# Designing an antibody Fv against a bacterial toxin

The target is the cytotoxic translational repressor of a bacterial toxin-antitoxin stability system.

Target sequence: MYVVRLTRQAEKQKEKLPEKVKGALLFLLHEISRSGPVRGDWTNYGKLAPKRHHCHIKKGKPTYIAVWQEMGGEVRLVEITYVGTHEKAPY

Starting Fv, numbered sequentially along each chain: VH: QVQLQQSGPRLVRPSQTLSLTCAISGDSITASRTLWNWIRQSPSRGLEWLGYTYYKSKWRNDYAVSVKSRITVNPDTSRNQFTLQLNSVTPEDTALYYCARFNVQDGKLYWGQGTLVTVSS VL: QSALTQPASVSGSPGQSITISCTGTSSDFAFGDFVSWYQQHPDKAPKVLLYYVNRRASGVSSRFSGSKSGNTASLTISGLQAEDQADYHCSSVAPNLRLVFGGGTKLTVL

Computed backbone of the complex, before any changes:
Amino acid sequence: MYVVRLTRQAEKQKEKLPEKVKGALLFLLHEISRSGPVRGDWTNYGKLAPKRHHCHIKKGKPTYIAVWQEMGGEVRLVEITYVGTHEKAPY
Amino acid sequence: QVQLQQSGPRLVRPSQTLSLTCAISGDSITASRTLWNWIRQSPSRGLEWLGYTYYKSKWRNDYAVSVKSRITVNPDTSRNQFTLQLNSVTPEDTALYYCARFNVQDGKLYWGQGTLVTVSS
Amino acid sequence: QSALTQPASVSGSPGQSITISCTGTSSDFAFGDFVSWYQQHPDKAPKVLLYYVNRRASGVSSRFSGSKSGNTASLTISGLQAEDQADYHCSSVAPNLRLVFGGGTKLTVL
Repeated sequence: MYVVRLTRQAEKQKEKLPEKVKGALLFLLHEISRSGPVRGDWTNYGKLAPKRHHCHIKKGKPTYIAVWQEMGGEVRLVEITYVGTHEKAPY
Repeated sequence: QVQLQQSGPRLVRPSQTLSLTCAISGDSITASRTLWNWIRQSPSRGLEWLGYTYYKSKWRNDYAVSVKSRITVNPDTSRNQFTLQLNSVTPEDTALYYCARFNVQDGKLYWGQGTLVTVSS
Repeated sequence: QSALTQPASVSGSPGQSITISCTGTSSDFAFGDFVSWYQQHPDKAPKVLLYYVNRRASGVSSRFSGSKSGNTASLTISGLQAEDQADYHCSSVAPNLRLVFGGGTKLTVL
């Protein structure tokens, strides 16, 4: 079981999401919490760095994506650092 | 339009297994981000979530602590339905049982018609 | 597993407005946008009135509205009508996508 949280910036981004995209994000948070940060069964999943991951959460115009980071230490902690459109993604 | 049709026996003896079926039309049981739930309602406990199954690369389940040792929710992809199995029932399991669809992107809970199950000698 | 707290009963006269509260813990509202309200007439399944706190389901009158502040959600019914006499339930989503229900509120229209 992983602890999953959003950064302050990602929380603000989440609140601005369309309802269906917010639902998709919450499903992703649930699956990371239960099964960990590697989400190979999600659309366009990939690693941006050894402990930094991304995937598409809602395809469309625009496409929405999430970026998350594994945090070090004894707690299995994952932080969502970005959720929003693919165009504004930090990579 | 999604519809949920329930079936199963209405009388079950104490210590036996309660089994109910929920047939799905207008959606697939493997639909993305969709959880297939069982909920029951009694005068003493009100509405009580029992558990769900959903598909994401494999079947995933979760169950309420109160029934976790006795409950199984099983999908049947070929018949597009899912079942509730509750073992070792007592009269306290007498309730109106509902299946329900919850898609996290729609945010709506769609209910079956309900099945009143009486557990009695 | 905890339940959300609702008043056991409320009453109102035709034309009045009433409000039903639904209170839980922060854990009960872990996915705070997933607050729903259901209307249930005798011998019927619950019917969705509101979801996402304040979104009306298709065909639901604008007399039904919702809000949430902190760990308390509210259903308001304005212009009460006789057919509004029913049980009203709230739900929220807790961790692991577990549904949590309120104890239900019986609305009587006098």

Every structure and outcome here is a computed view of the interface, not a laboratory measurement.

## The VL CDR3 loop

VL Pro95 has no steady contact with the target. Is mutating it to Ser likely to harm binding? No, the change is predicted to be neutral, and the parent stays. Serine makes no steady contact either, which may explain the tolerance.

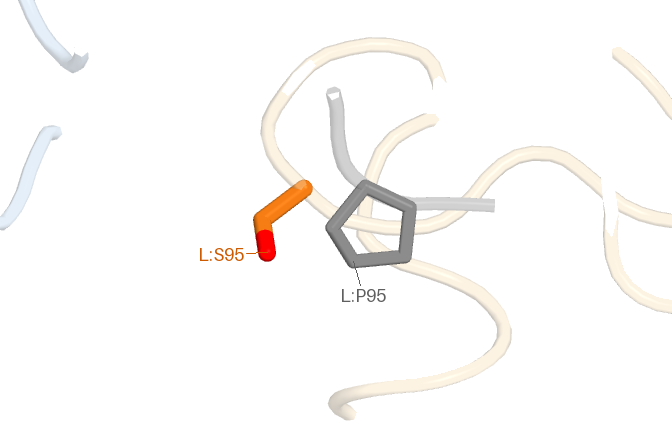
VL Pro95 to Ser, with the old side chain gray and the new orange; target residues, blue elsewhere, are too distant to appear. The close-ups each come from a single predicted structure, whose polar contacts are dashed; the text follows the consensus of the predictions, so the two can differ.

VL Leu97 rests against target Phe27 and His30. Does Leu97 to Pro give tighter, looser or the same binding? Far looser, by prediction, so it is dropped. No reliable pose emerges. Proline may both remove hydrophobic packing and distort the loop.

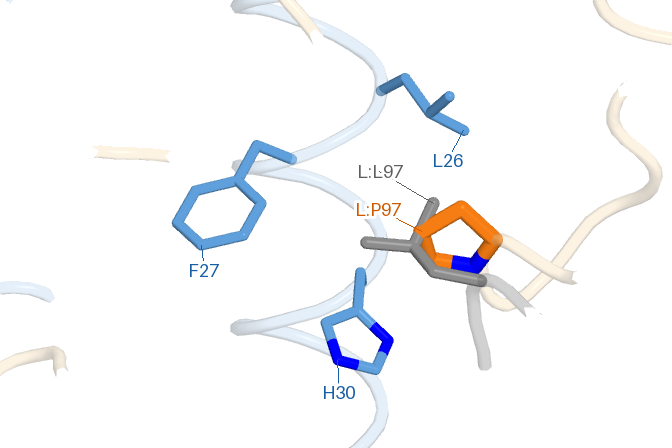
VL Leu97 to Pro beside target Leu26, Phe27 and His30.

## Around target Phe27 and Glu19

VH Arg33 lies against target Ala24, Phe27 and Trp42 and hydrogen-bonds to the Ile57 backbone. VH Tyr54 touches target Phe27 and hydrogen-bonds to His30. How does combining Arg33 to Pro with Tyr54 to Arg affect the design? It probably falls far below the parent, which stays. The complex cannot be modelled confidently. Disrupted packing around target Phe27 is plausible, but neither mutation can be blamed alone.

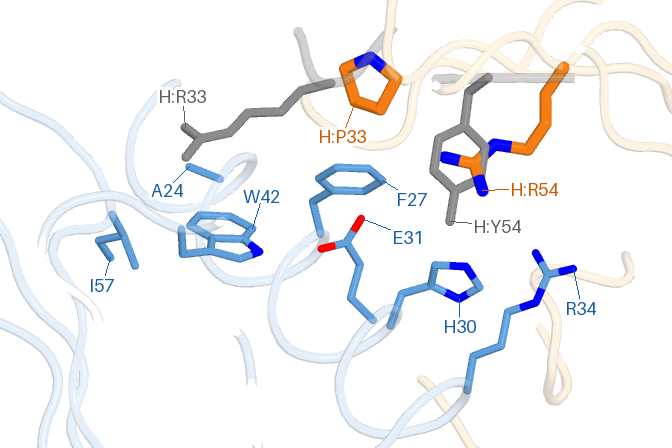
VH Arg33 to Pro and Tyr54 to Arg near target Ala24, Phe27, His30 and Trp42.

VH Gly107 has no steady target contact, while VL Tyr52 touches target Glu19 and hydrogen-bonds to its backbone. Do Gly107 to Ser and Tyr52 to Trp together improve binding? Yes, predicted binding improves, and this becomes the parent. Serine gains no steady contact, and tryptophan stays against Glu19 without the hydrogen bond. Its broader ring may pack better, though the contacts do not clearly explain the gain.

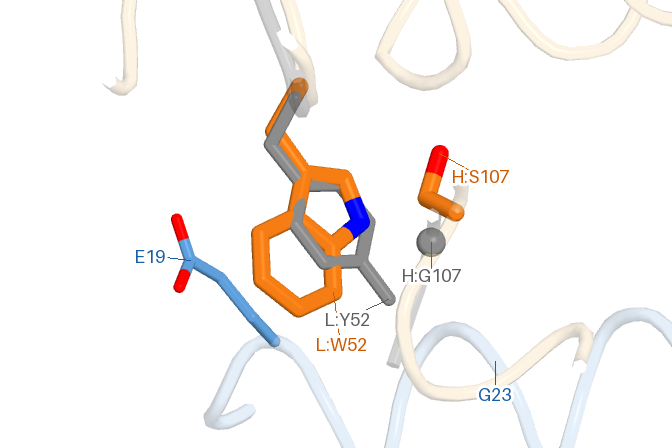
VL Tyr52 to Trp and VH Gly107 to Ser, with target Glu19 and Gly23.

VH Arg33 covers target Ala24, Phe27 and Trp42, and VH Asp106 grazes target Lys20. Will the target be bound less tightly after Arg33 to Lys and Asp106 to Thr? Yes, less tightly in the prediction, so neither is kept. Lysine retains the packing but lacks arginine's bond to the target Ile57 backbone, and threonine makes no steady contact. An unpartnered charge on a hydrophobic patch may be costly, although either mutation could be responsible.

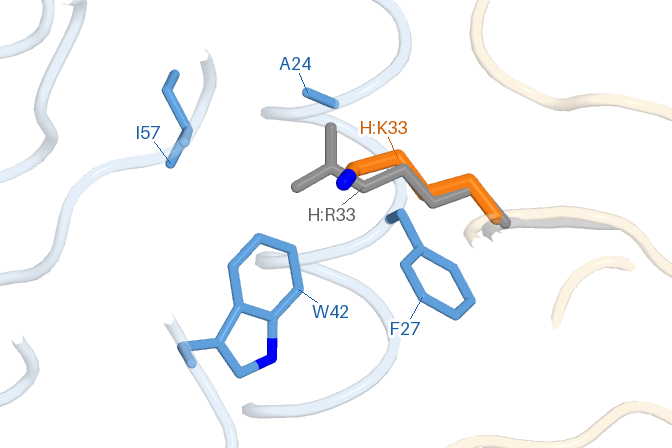
VH Arg33 to Lys among target Ala24, Phe27, Trp42 and Ile57.

## VL CDR3 and VH CDR1

VL Asn96 only brushes target Met1, His30 and Ser33. If a design differed from the parent only by Asn96 to Arg, how would its affinity compare? Expected affinity is roughly unchanged, and the parent stays. Arginine settles against Met1, probably too peripheral a contact to matter much.

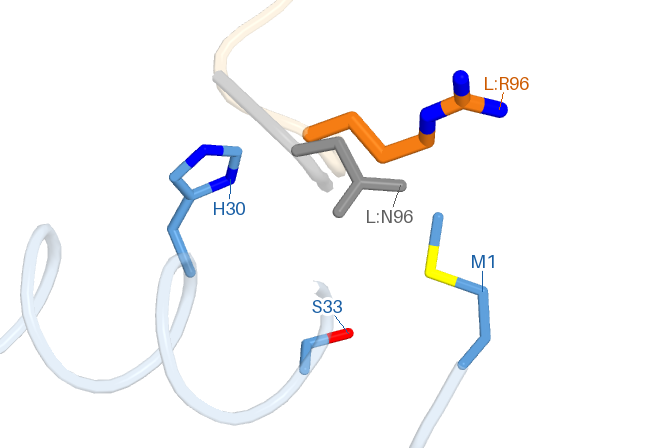
VL Asn96 to Arg near target Met1, His30 and Ser33.

VH Arg33 still sits on target Ala24, Phe27 and Trp42, bonded to the Ile57 backbone. Is Arg33 to Met likely to harm binding? No, it is predicted to help, and it is carried forward. Methionine keeps the packing and gives up the hydrogen bond. This hydrophobic patch apparently prefers a flexible, uncharged side chain, which avoids the cost of stripping water from a charge.

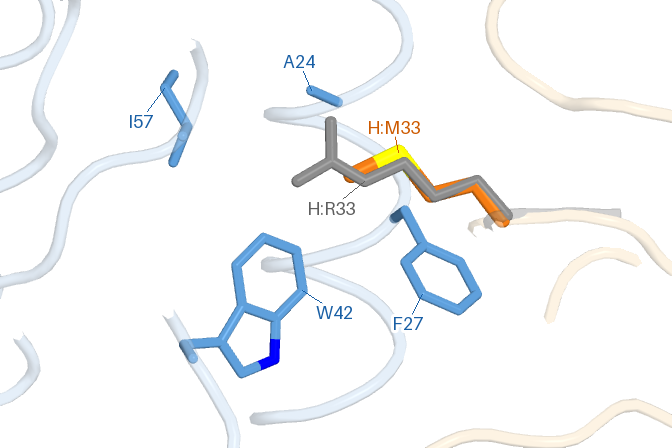
VH Arg33 to Met among target Ala24, Phe27, Trp42 and Ile57.

## VH CDR2 and the CDR3 loops

VH Ser57 hydrogen-bonds to target Asp41, and VL Leu97 contacts target Phe27 and His30. Is binding tighter, looser or the same with Ser57 to Arg and Leu97 to Gly? Much looser, as modelled, so both are discarded. Arginine touches Asp41 without a hydrogen bond or salt bridge. Glycine bonds to His30 through its backbone but loses leucine's packing. Together with the proline result, this suggests that the leucine matters, though the VH mutation may contribute.

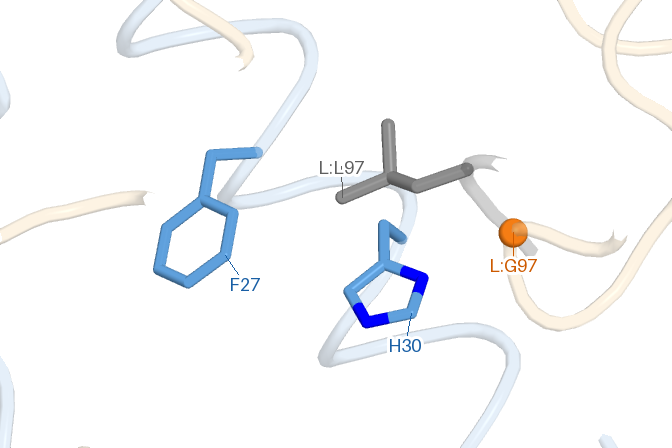
VL Leu97 to Gly beside target Phe27 and His30.

VH Arg60 forms salt bridges with target Glu31 and Asp41, touches Arg34, hydrogen-bonds to Ser35 and lies near the like-charged Arg39. VH Val104 rests on target Gly23 and Phe27. How does Arg60 to Lys with Val104 to Ser compare with the parent? It probably outperforms the parent, and it takes its place.

Lysine remains near Arg39 and keeps the Glu31 bridge and Arg34 contact, but loses Asp41 and Ser35. Serine trades packing for a hydrogen bond to the Gly23 backbone. Elsewhere, VL Asp33 gains a salt bridge to target Lys14, while VL Phe31 and Trp52 reach target His30 and Gly23, respectively. The smaller side chains may let the Fv seat better, but their effects cannot be separated.

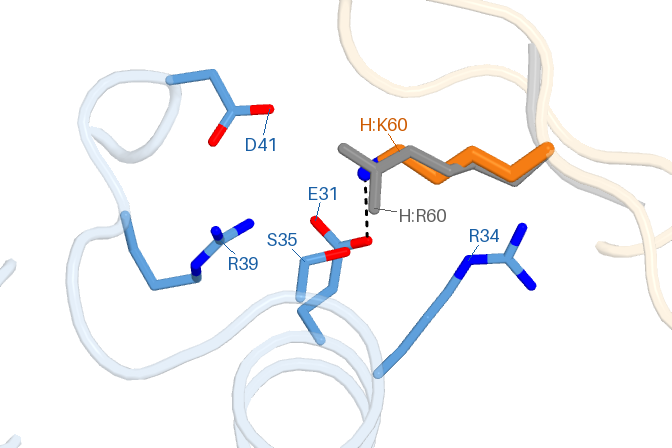
VH Arg60 to Lys near target Glu31, Arg34, Ser35, Arg39 and Asp41.

VH Tyr54 now contacts target Phe27 and hydrogen-bonds to His30 and Glu31. Does Tyr54 to Ala improve binding? No, computed binding declines, and tyrosine stays. Alanine makes no steady contact, and VH Lys60 loses its bridge to target Glu31. The ring and hydroxyl probably suit this spot, where aromatic and polar surfaces meet.

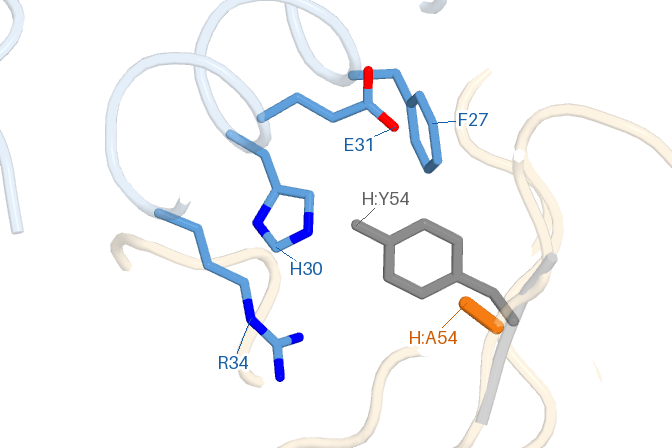
VH Tyr54 to Ala beside target Phe27, His30, Glu31 and Arg34.

VH Lys56 lies along target Glu31, Asp41 and Trp42, bonding to the Asp41 backbone. VH Gln105 touches target Lys20 and Gly23, bonding to the Lys20 backbone. Will the target be held less tightly after Lys56 to His and Gln105 to Trp? Yes, weaker binding is predicted, and the parent stays. Histidine keeps lysine's contacts, adding Phe27 packing and a hydrogen bond to Trp42. Tryptophan retains only packing against Lys20, so its losses may outweigh histidine's gains.

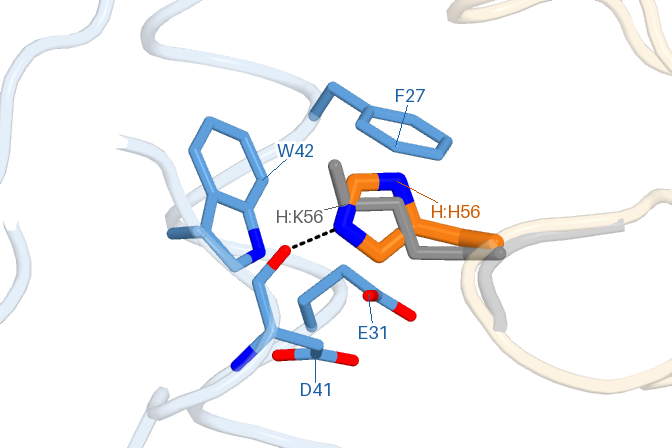
VH Lys56 to His among target Phe27, Glu31, Asp41 and Trp42.

VH Ser57 hydrogen-bonds to target Asp41, and VH Ser104 to the target Gly23 backbone. With only Ser57 to Phe and Ser104 to Asn changed, how would affinity compare? Predicted affinity is lower, so both serines remain. Phenylalanine touches Asp41 but cannot replace the hydrogen bond. Asparagine preserves the Gly23 bond, yet neighbouring VH Gln105 loses its bond to target Lys20, and VL Asp33 its bridge to target Lys14. Extra bulk at either site may disturb the fit.

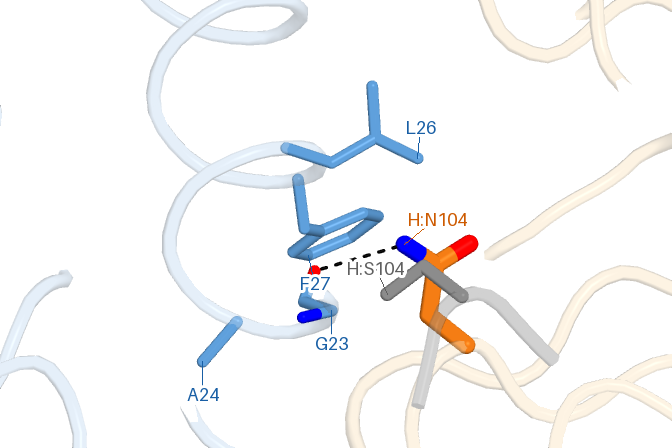
VH Ser104 to Asn near target Gly23, Ala24, Leu26 and Phe27.

## Around target Met1 and Lys20

VL Asn96 now leans on target Met1. Is Asn96 to Gly likely to be harmful? No, the predicted effect is neutral, and the parent is retained. Glycine merely grazes target His30, again suggesting that the Met1 contact adds little.

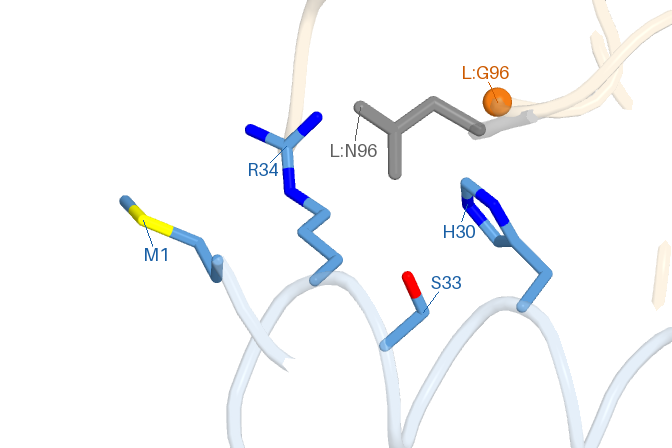
VL Asn96 to Gly near target Met1, His30, Ser33 and Arg34.

VH Gln105 bonds to the target Lys20 backbone, and VL Trp52 spans target Glu19, Lys22, Gly23 and Leu26. Do Gln105 to Glu and Trp52 to Tyr make binding tighter, looser or the same? About the same, by prediction, so the parent stands. Glutamate exchanges the backbone bond for a salt bridge with target Lys58. Tyrosine touches only Glu19 but regains the bond to its backbone. Gains and losses may cancel.

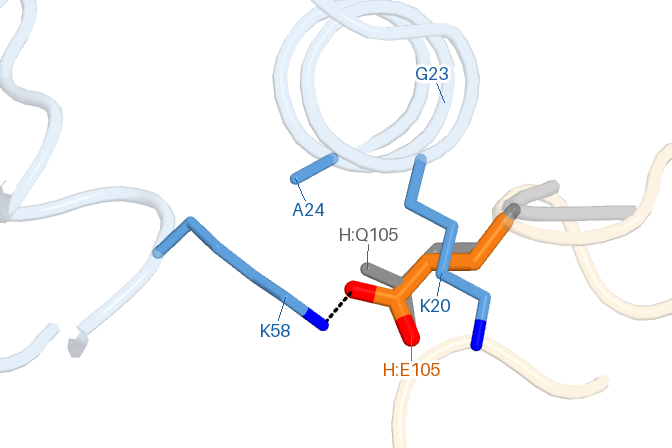
VH Gln105 to Glu near target Lys20, Gly23, Ala24 and Lys58.

VH Ser104 and Gln105 bond to the backbones of target Gly23 and Lys20, respectively. How does Ser104 to Gln with Gln105 to Tyr fare? It probably underperforms the parent and is set aside. Glutamine meets target Phe27, and tyrosine lies against target Lys20 and Lys58, but both backbone bonds disappear. The added packing apparently fails to compensate.

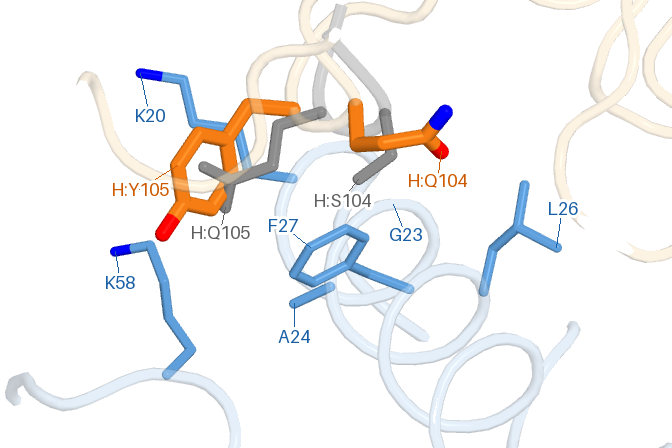
VH Ser104 to Gln and Gln105 to Tyr near target Lys20, Gly23, Phe27 and Lys58.

## The whole interface

The best design carries VH Met33, Lys60, Ser104 and Ser107 with VL Trp52, and is predicted to bind far better than the start.

Its sequence: VH: QVQLQQSGPRLVRPSQTLSLTCAISGDSITASMTLWNWIRQSPSRGLEWLGYTYYKSKWKNDYAVSVKSRITVNPDTSRNQFTLQLNSVTPEDTALYYCARFNSQDSKLYWGQGTLVTVSS VL: QSALTQPASVSGSPGQSITISCTGTSSDFAFGDFVSWYQQHPDKAPKVLLYWVNRRASGVSSRFSGSKSGNTASLTISGLQAEDQADYHCSSVAPNLRLVFGGGTKLTVL

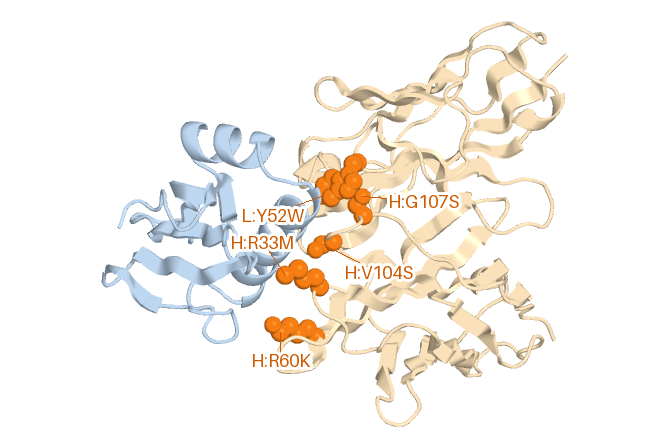
The final complex, with the target pale blue, the binder pale orange and the mutated side chains as orange spheres.

The predictions favor hydrophobic packing around target Phe27: uncharged methionine at VH 33, leucine at VL 97, and tyrosine at VH 54, which also bonds to target His30 and Glu31. An aromatic ring at VL 52 suits the surface by target Glu19.

On the less certain evidence of paired mutations, they also favor small hydrogen-bonding residues at VH 57 and 104, lysines at VH 56 and 60 near target Asp41 and Glu31, and glutamine or perhaps glutamate at VH 105. VL 95 and 96 appear tolerant. The changes to avoid are proline or glycine at VL 97, loss of the VH 54 ring, positive charge at VH 33, and probably bulky replacements at VH 57, 104 and 105.